Side-chain recognition of a HicB family antitoxin by a minibinder

The surface covered by the binder centres on an exposed strand of the target, a HicB family antitoxin from Lysinibacillus. Beside the strand lies a helix bearing nonpolar and charged side chains, and a region near the C-terminus offers a further patch. The binder has 77 residues. No binding experiment underlies this account: the structures and the outcomes are all computed.

Target sequence: MKNQKDLHYYLSLPYIFQVRKTENGYWANVKELDGCHTPASTIEEAYKDLEKVLQMTIETKLEYGDPISEPVDHEYSGKFNVRVPKTLHKQMAQEAEEEGVSLNQYVVYKLSK

Starting binder sequence: MEELKKELEKLLKKHKGEPEIFRLKNGDVDVNIFLYEPVSEKVLEEIFDKALKIAKSILKKEAPKSKLKFLSFAPKQ

In the starting model, the binder's third strand pairs with the target's strand through backbone hydrogen bonds to F17, V19 and K21. The binder's second helix rests against the target's V19, Y26, I43 and Y47, while its first strand and the following loop reach the C-terminal patch. Each candidate is made from the running best, initially this design, and its mutations are carried forward only if it takes that place.

Candidate 1. With F73L, the binder is predicted to end up binding much worse. The original phenylalanine, on the third strand, lies against the target's I16 and Q18. Leucine is still nonpolar but lacks the broad aromatic face, which may matter in this setting. The model finds no reliable placement for the mutant, so its new contacts are unknown.

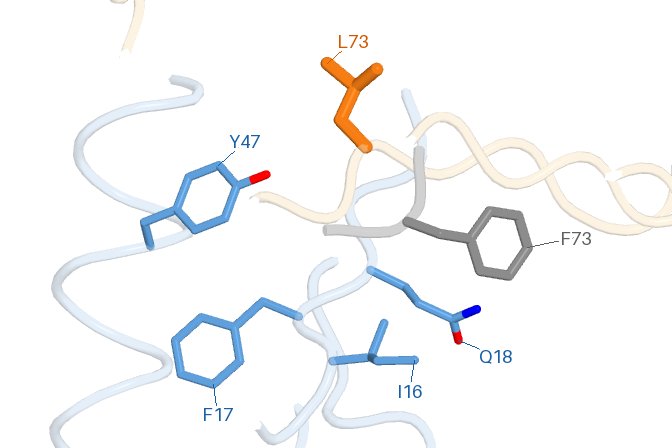
F73L beside the target's I16, F17, Q18 and Y47, with the old side chain gray, the new one orange and target residues blue. Here and below, any dashes link polar atoms that lie close in one sampled model; some don't hold up in repeat predictions, and the text doesn't count them.

Candidate 2. The F48M, A74I, K76L mutant looks like a long step backward in predicted binding. Binder F48 covers the target's V19, K21, Y26 and I43, and A74 pairs with its F17. Binder K76 hydrogen-bonds to the backbone of target L11 and Y15 while lying along F17 and L54. Leucine cannot supply lysine's polar tip, but with no convincing complex the loss cannot be assigned to one mutation.

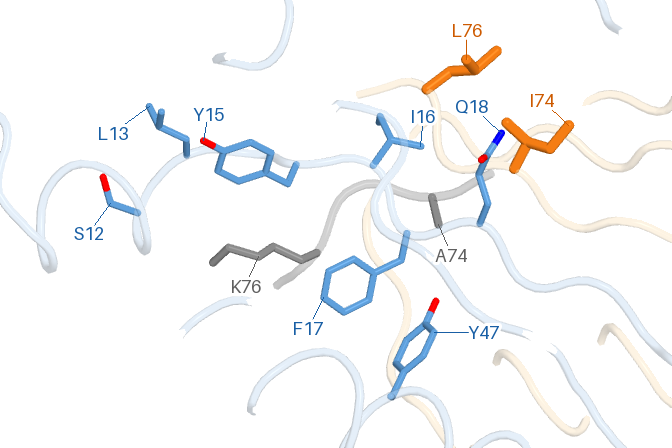
K76L and A74I laid onto the earlier pose, near the target's Y15, I16, F17 and Y47.

Candidate 3. Per the model, L44Y with L52D and S72F probably impairs recognition severely. Binder L44 touches the target's V19, I43 and Y47, S72 hydrogen-bonds to the V19 backbone, and L52 grazes K21. The mutations put two rings near the same target valine and a charge on the binder's helix. Either crowding or the charge could explain why no dependable pose emerges.

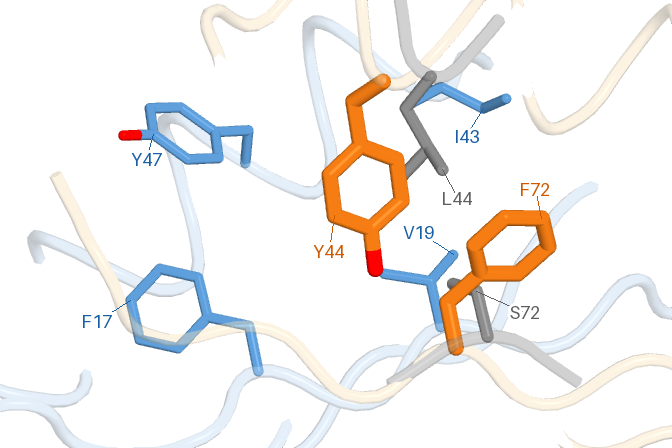
L44Y and S72F with the target's F17, V19, I43 and Y47.

Candidate 4. Judged against the running best, the combination E41D, F70E, K76I confers greatly diminished predicted binding. Binder E41 lies against the target's I43, E44 and Y47, and F70 pairs with its K21. Aspartate shortens the reach of the first, glutamate replaces the ring of the second, and isoleucine removes the amine of K76. The docking becomes uncertain, leaving these effects unseparated.

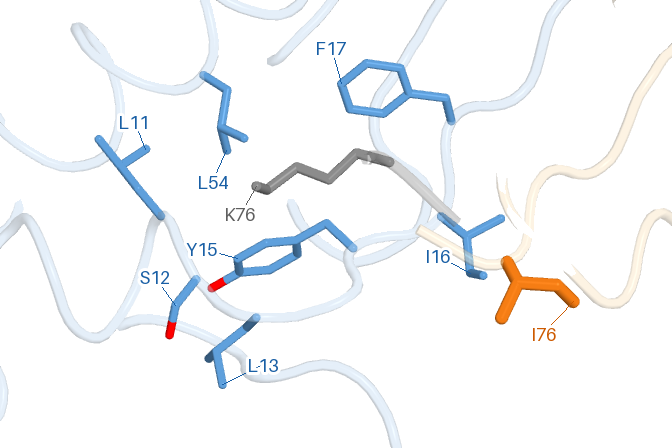
K76I laid onto the earlier pose, among the target's L11, Y15, F17 and L54.

Candidate 5. The L24N, D30L, S72V variant shows sharply reduced binding in the prediction. Binder L24 rests on the target's Y109, which D30 only brushes, so the mutations exchange polar and nonpolar character around that ring. Valine suits a strand but lacks the hydroxyl of S72 beside target V19. No settled arrangement is available to show which change matters.

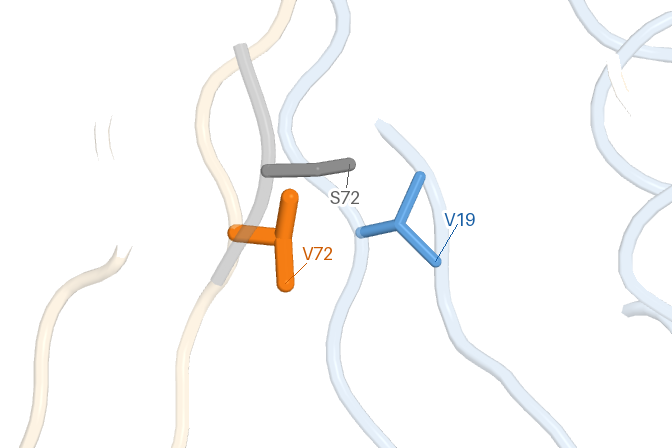
S72V next to the target's V19.

Candidate 6. As for K25Y, V39M and A74M, the binder is expected to bind far worse. Its loop residue K25 meets the target's acidic E98 and E99, where tyrosine would forfeit a complementary charge. The methionines add length at V39, on the fringe of target Y47, and at A74, opposite target F17. The model cannot place this binder with confidence.

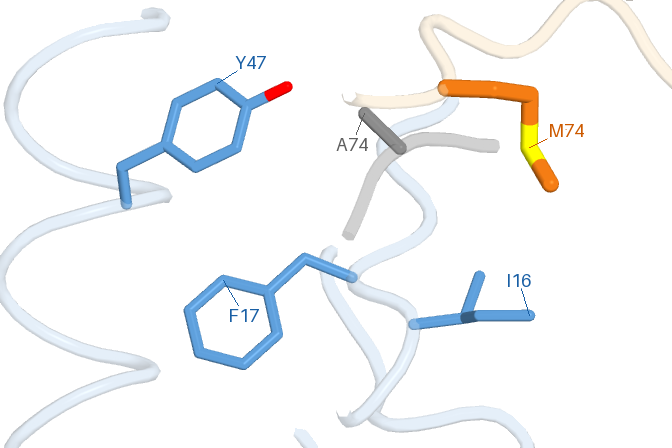
A74M with the target's I16, F17 and Y47.

Candidate 7. The F22M, E45R, F70W mutant looks like a major setback in modelled binding. Binder F22 sits on the target's V108 and Y109, and E45 touches its I43. The mutations remove a ring from the C-terminal patch, reverse a helix charge and enlarge the residue paired with target K21. Any of these might account for the absence of a credible pose.

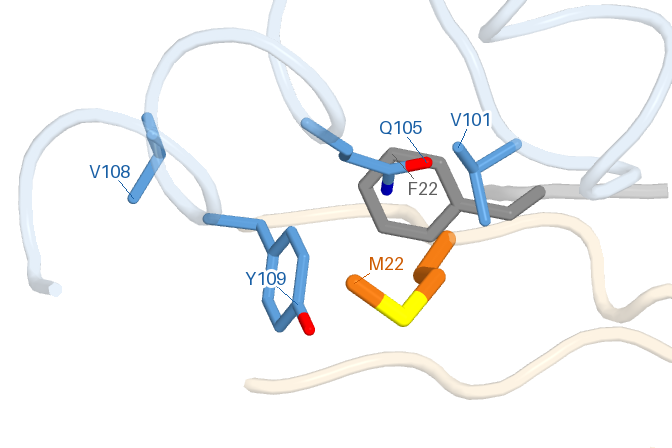
F22M facing the target's V101, Q105, V108 and Y109.

Candidate 8. The model suggests that L24I, E41M and S72E together greatly impair recognition. Isoleucine reshapes the contact with target Y109, and methionine removes a charge beside target E44. Glutamate at binder position 72 brings a carboxylate next to the nonpolar target V19, plausibly a costly pairing, although no trustworthy complex is obtained to confirm it.

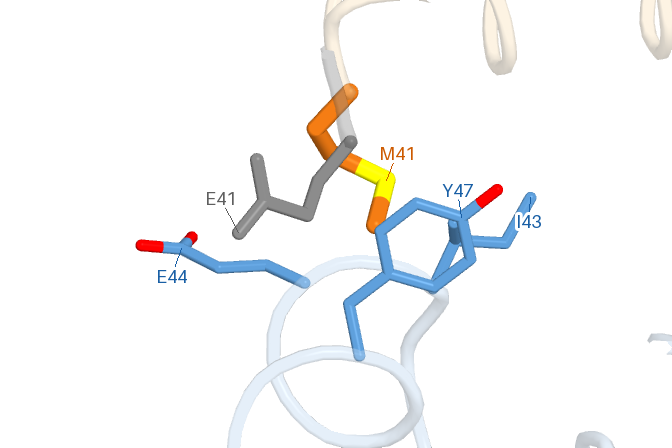
E41M laid onto the earlier pose, beside the target's I43, E44 and Y47.

Candidate 9. Against the running best, the combination E45F, S72I, F73L confers improved predicted binding. Where binder E45 touched only the target's I43, phenylalanine also covers E44 and Y47. Binder I72 gives up serine's side-chain hydrogen bond but keeps the backbone pairing with target V19 and presses against its side chain. L73 retains the contacts with target I16 and Q18. Elsewhere, binder L52 gains target K21 and L71 gains V19, while E41 approaches the like-charged target E51 and contacts with target Y109 and E99 lapse. Added nonpolar contact probably outweighs these costs. Since F73L alone fared badly, its effect evidently depends on its companions. All three mutations are carried forward.

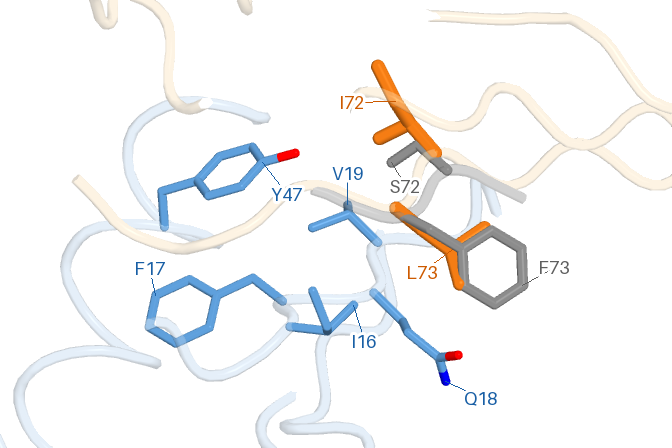
S72I and F73L along the target's I16, F17, Q18 and V19, with Y47 nearby.

Candidate 10. The D49S variant shows heavily reduced binding in the calculation. Binder D49, on the second helix, has no persistent contact with the target, yet serine here leaves the complex without a reliable pose. The contacts do not explain this, though an effect on the binder's own helix or charge is conceivable.

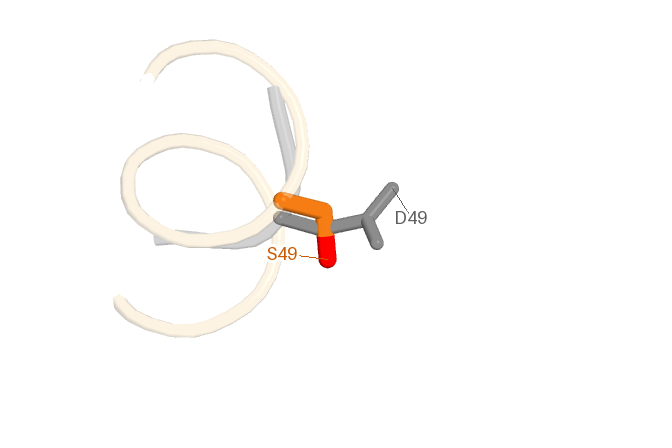
D49S, with no target residue close enough to be drawn.

Candidate 11. With F48R, I72L and L73F, the binder is predicted to end up binding much more weakly. Arginine puts a charge where F48 covers the target's V19, Y26 and I43, a largely nonpolar site. Leucine alters the branching beside target V19, and phenylalanine returns over I16 and Q18. The charge is a plausible culprit, but the binder's placement is too uncertain to tell.

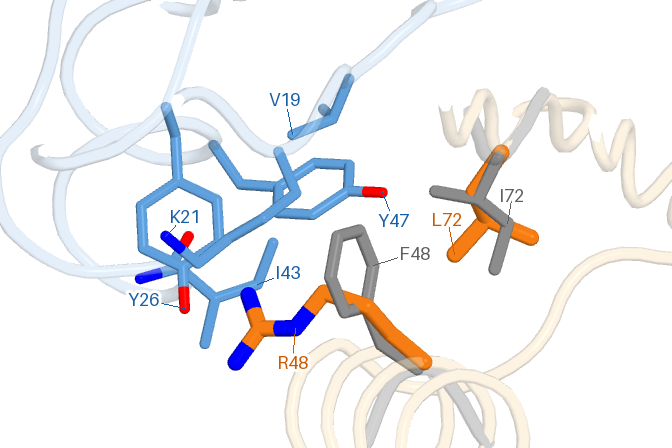
F48R and I72L laid onto the earlier pose, near the target's V19, K21, Y26, I43 and Y47.

Candidate 12. The L71I mutant looks like an improvement in predicted binding. Leucine at this third-strand position touches the target's Q18, V19 and R20. Isoleucine keeps only R20, against which binder K69 now also rests, so more extensive contact is not the explanation. Side chains branched at the beta carbon favor extended backbones, and isoleucine may steady the pairing strand. This candidate becomes the running best.

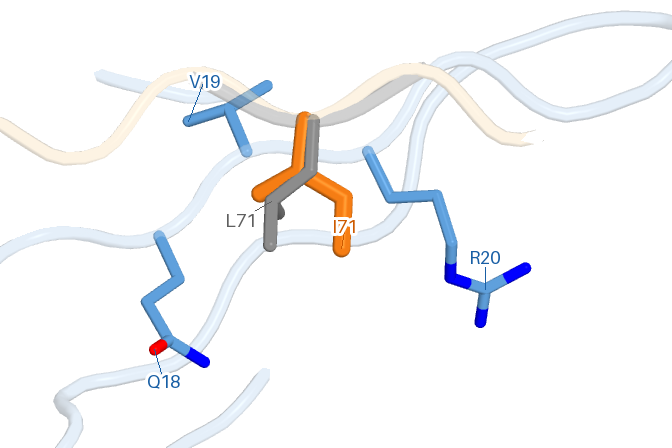
L71I opposite the target's Q18, V19 and R20.

Candidate 13. Per the model, D49S, now in the I71 background, probably impairs recognition to a large degree. The binder's aspartate again makes no lasting target contact, and the serine mutant again cannot be docked convincingly. The repetition suggests an indirect role for D49.

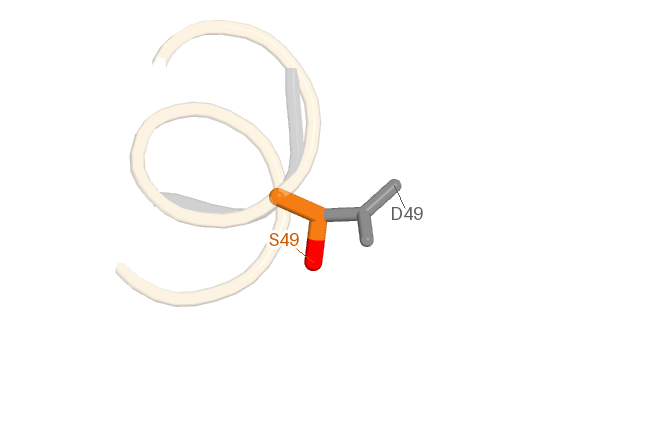
D49S laid onto the earlier pose, with no target residue near enough to show.

Candidate 14. Judged against the running best, the combination L44Y, F48G, D49S confers much diminished predicted binding. Binder L44, which now touches only target Y47, grows into a ring, while F48 loses the ring covering the target's V19, K21, Y26 and I43. No firm pose results. Because D49S is damaging alone, the outcome says little about the other two mutations.

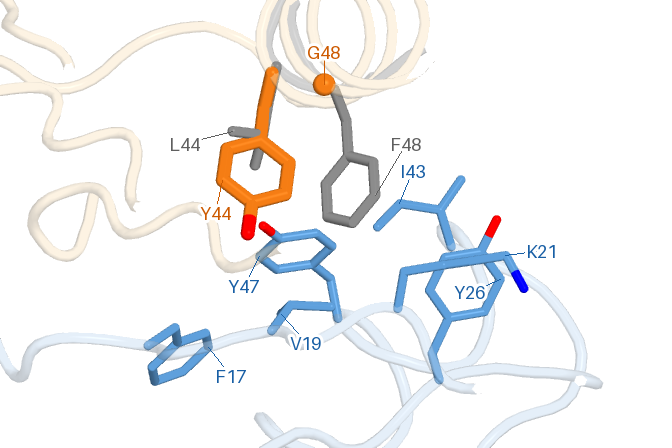
F48G and L44Y laid onto the earlier pose, by the target's F17, V19, K21, Y26, I43 and Y47.

Candidate 15. The F70M variant shows steeply reduced modelled binding. The steady contact of binder F70 is a backbone hydrogen bond with target K21, which methionine could make equally well, so contacts do not explain why the docking becomes unreliable. The phenyl ring may help hold the binder's strand in place.

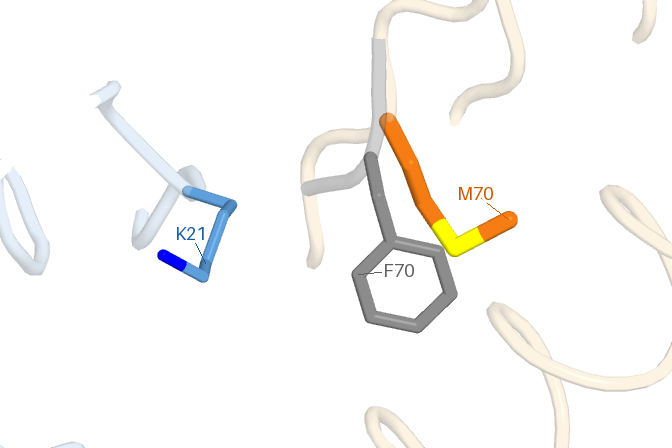
F70M beside the target's K21.

Candidate 16. As for I72W, the binder is expected to bind far worse. Tryptophan keeps isoleucine's backbone pairing with target V19, rests on that side chain and adds a hydrogen bond to target Y47. Binder I71 gains target Q18, while K69 loses R20. These contacts hardly account for so large a drop; the bulky indole may fit poorly between the target's strand and helix.

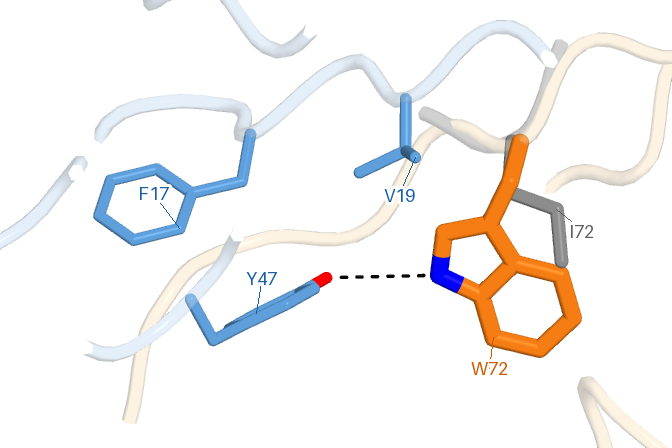
I72W among the target's F17, V19 and Y47.

Candidate 17. The I72Y, L73K, K76Y mutant looks like a large step backward in predicted binding. It places a big ring opposite target V19, a charge over I16 and Q18, and another ring where lysine reaches the target's L11 backbone. No dependable complex forms in the model. The result is consistent with a size limit at binder position 72 but does not isolate it.

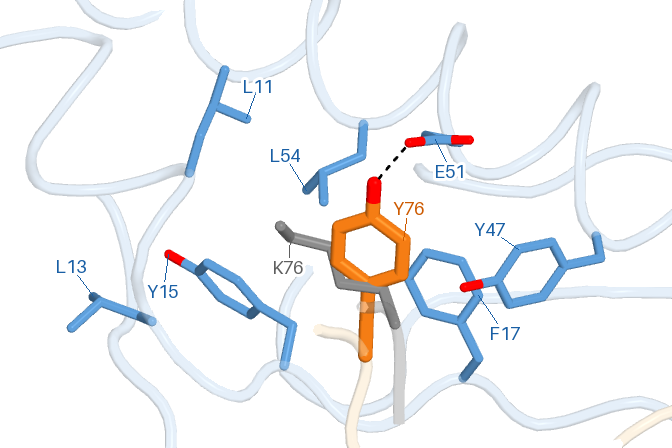
K76Y with the target's L11, Y15, F17, Y47, E51 and L54.

Candidate 18. By the model's estimate, E18K, L44G and K76R probably impair recognition severely. Binder E18 has no regular target contact, while glycine removes the leucine touching target Y47 and may loosen the helix. Arginine preserves the charge of K76 but presents a broader tip near the target's L11, F17 and L54. With the pose unresolved, the cause remains open.

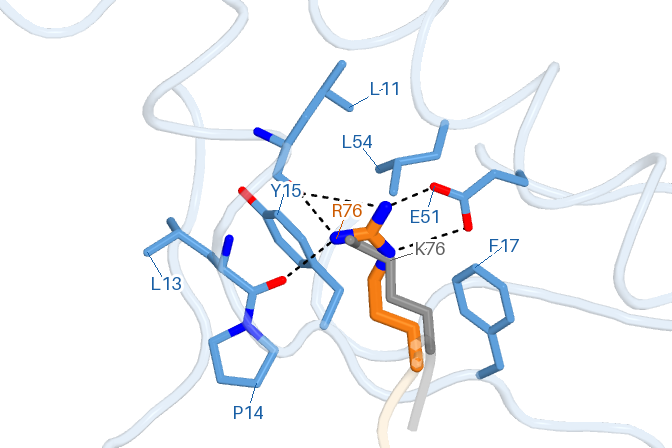
K76R near the target's L11, Y15, F17, E51 and L54.

Candidate 19. Relative to the running best, the combination E20Q, L44Y, F48G confers improved predicted binding. The pose shifts. Where binder L44 touched only target Y47, tyrosine lies against F17, V19, I43 and Y47 and hydrogen-bonds to the backbone of F17 and V19. Binder G48 merely skims target I43, and the missing phenyl ring may make room for the tyrosine. Binder Q20 comes lightly against the target's Q105, V108 and Y109, where glutamate had no steady contact. Binder E41 gains target Y47 and K48 but nears the like-charged E44, while F45 loses target Y47 and K69 loses R20. Candidate 14 shares the two helix mutations but has D49S and lacks E20Q, so no single mutation can take the credit. All three are kept.

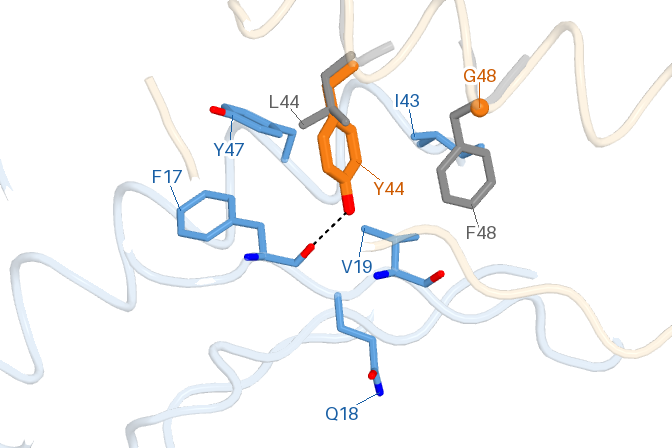
L44Y and F48G, with the old binder laid onto the new pose, beside the target's F17, Q18, V19, I43 and Y47.

Candidate 19 is the overall best, combining E20Q, L44Y, E45F, F48G, L71I, S72I and F73L. Its interface is modelled with confidence, and it is predicted to bind far better than the starting design.

Final binder sequence: MEELKKELEKLLKKHKGEPQIFRLKNGDVDVNIFLYEPVSEKVYFEIGDKALKIAKSILKKEAPKSKLKFIILAPKQ

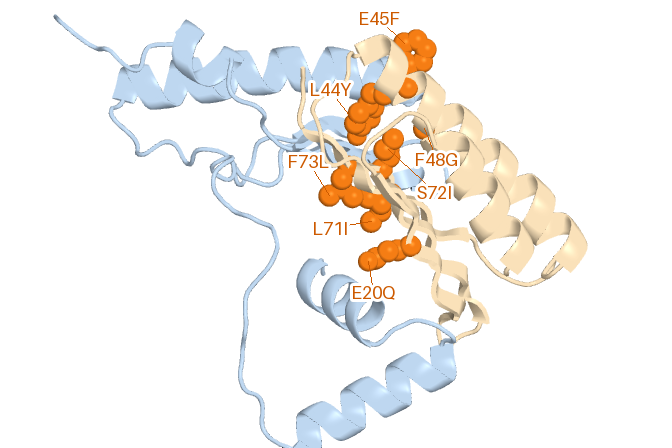
The final complex, with the target pale blue, the binder pale orange and side chains that differ from the start as orange spheres.

The predictions favor a binder that extends the target's sheet, with F70, I72 and A74 pairing to the target's K21, V19 and F17. That strand does well with phenylalanine at 70, beta-branched isoleucines at 71 and 72, and, in their company, leucine at 73 over target I16 and Q18. Binder K76 secures the end, hydrogen-bonding to the backbone of target L11, L13 and Y15. Every candidate replacing it fares badly, although always with other mutations present.

On the binder's helix, the favored arrangement is tyrosine at 44, offering both a ring and a hydroxyl to the site around target F17 and V19, together with glycine at 48. Nonpolar F45 covers target I43 and E44, and L52 covers K21 and Y26. Binder E41 forms a salt bridge with target K48 despite the nearby E44 and E51, and the aromatic F22 meets target V101, Y106 and Y109. The predictions argue against tryptophan at 72, methionine at 70 and serine at 49, and give no support to charges at the nonpolar contacts around target V19.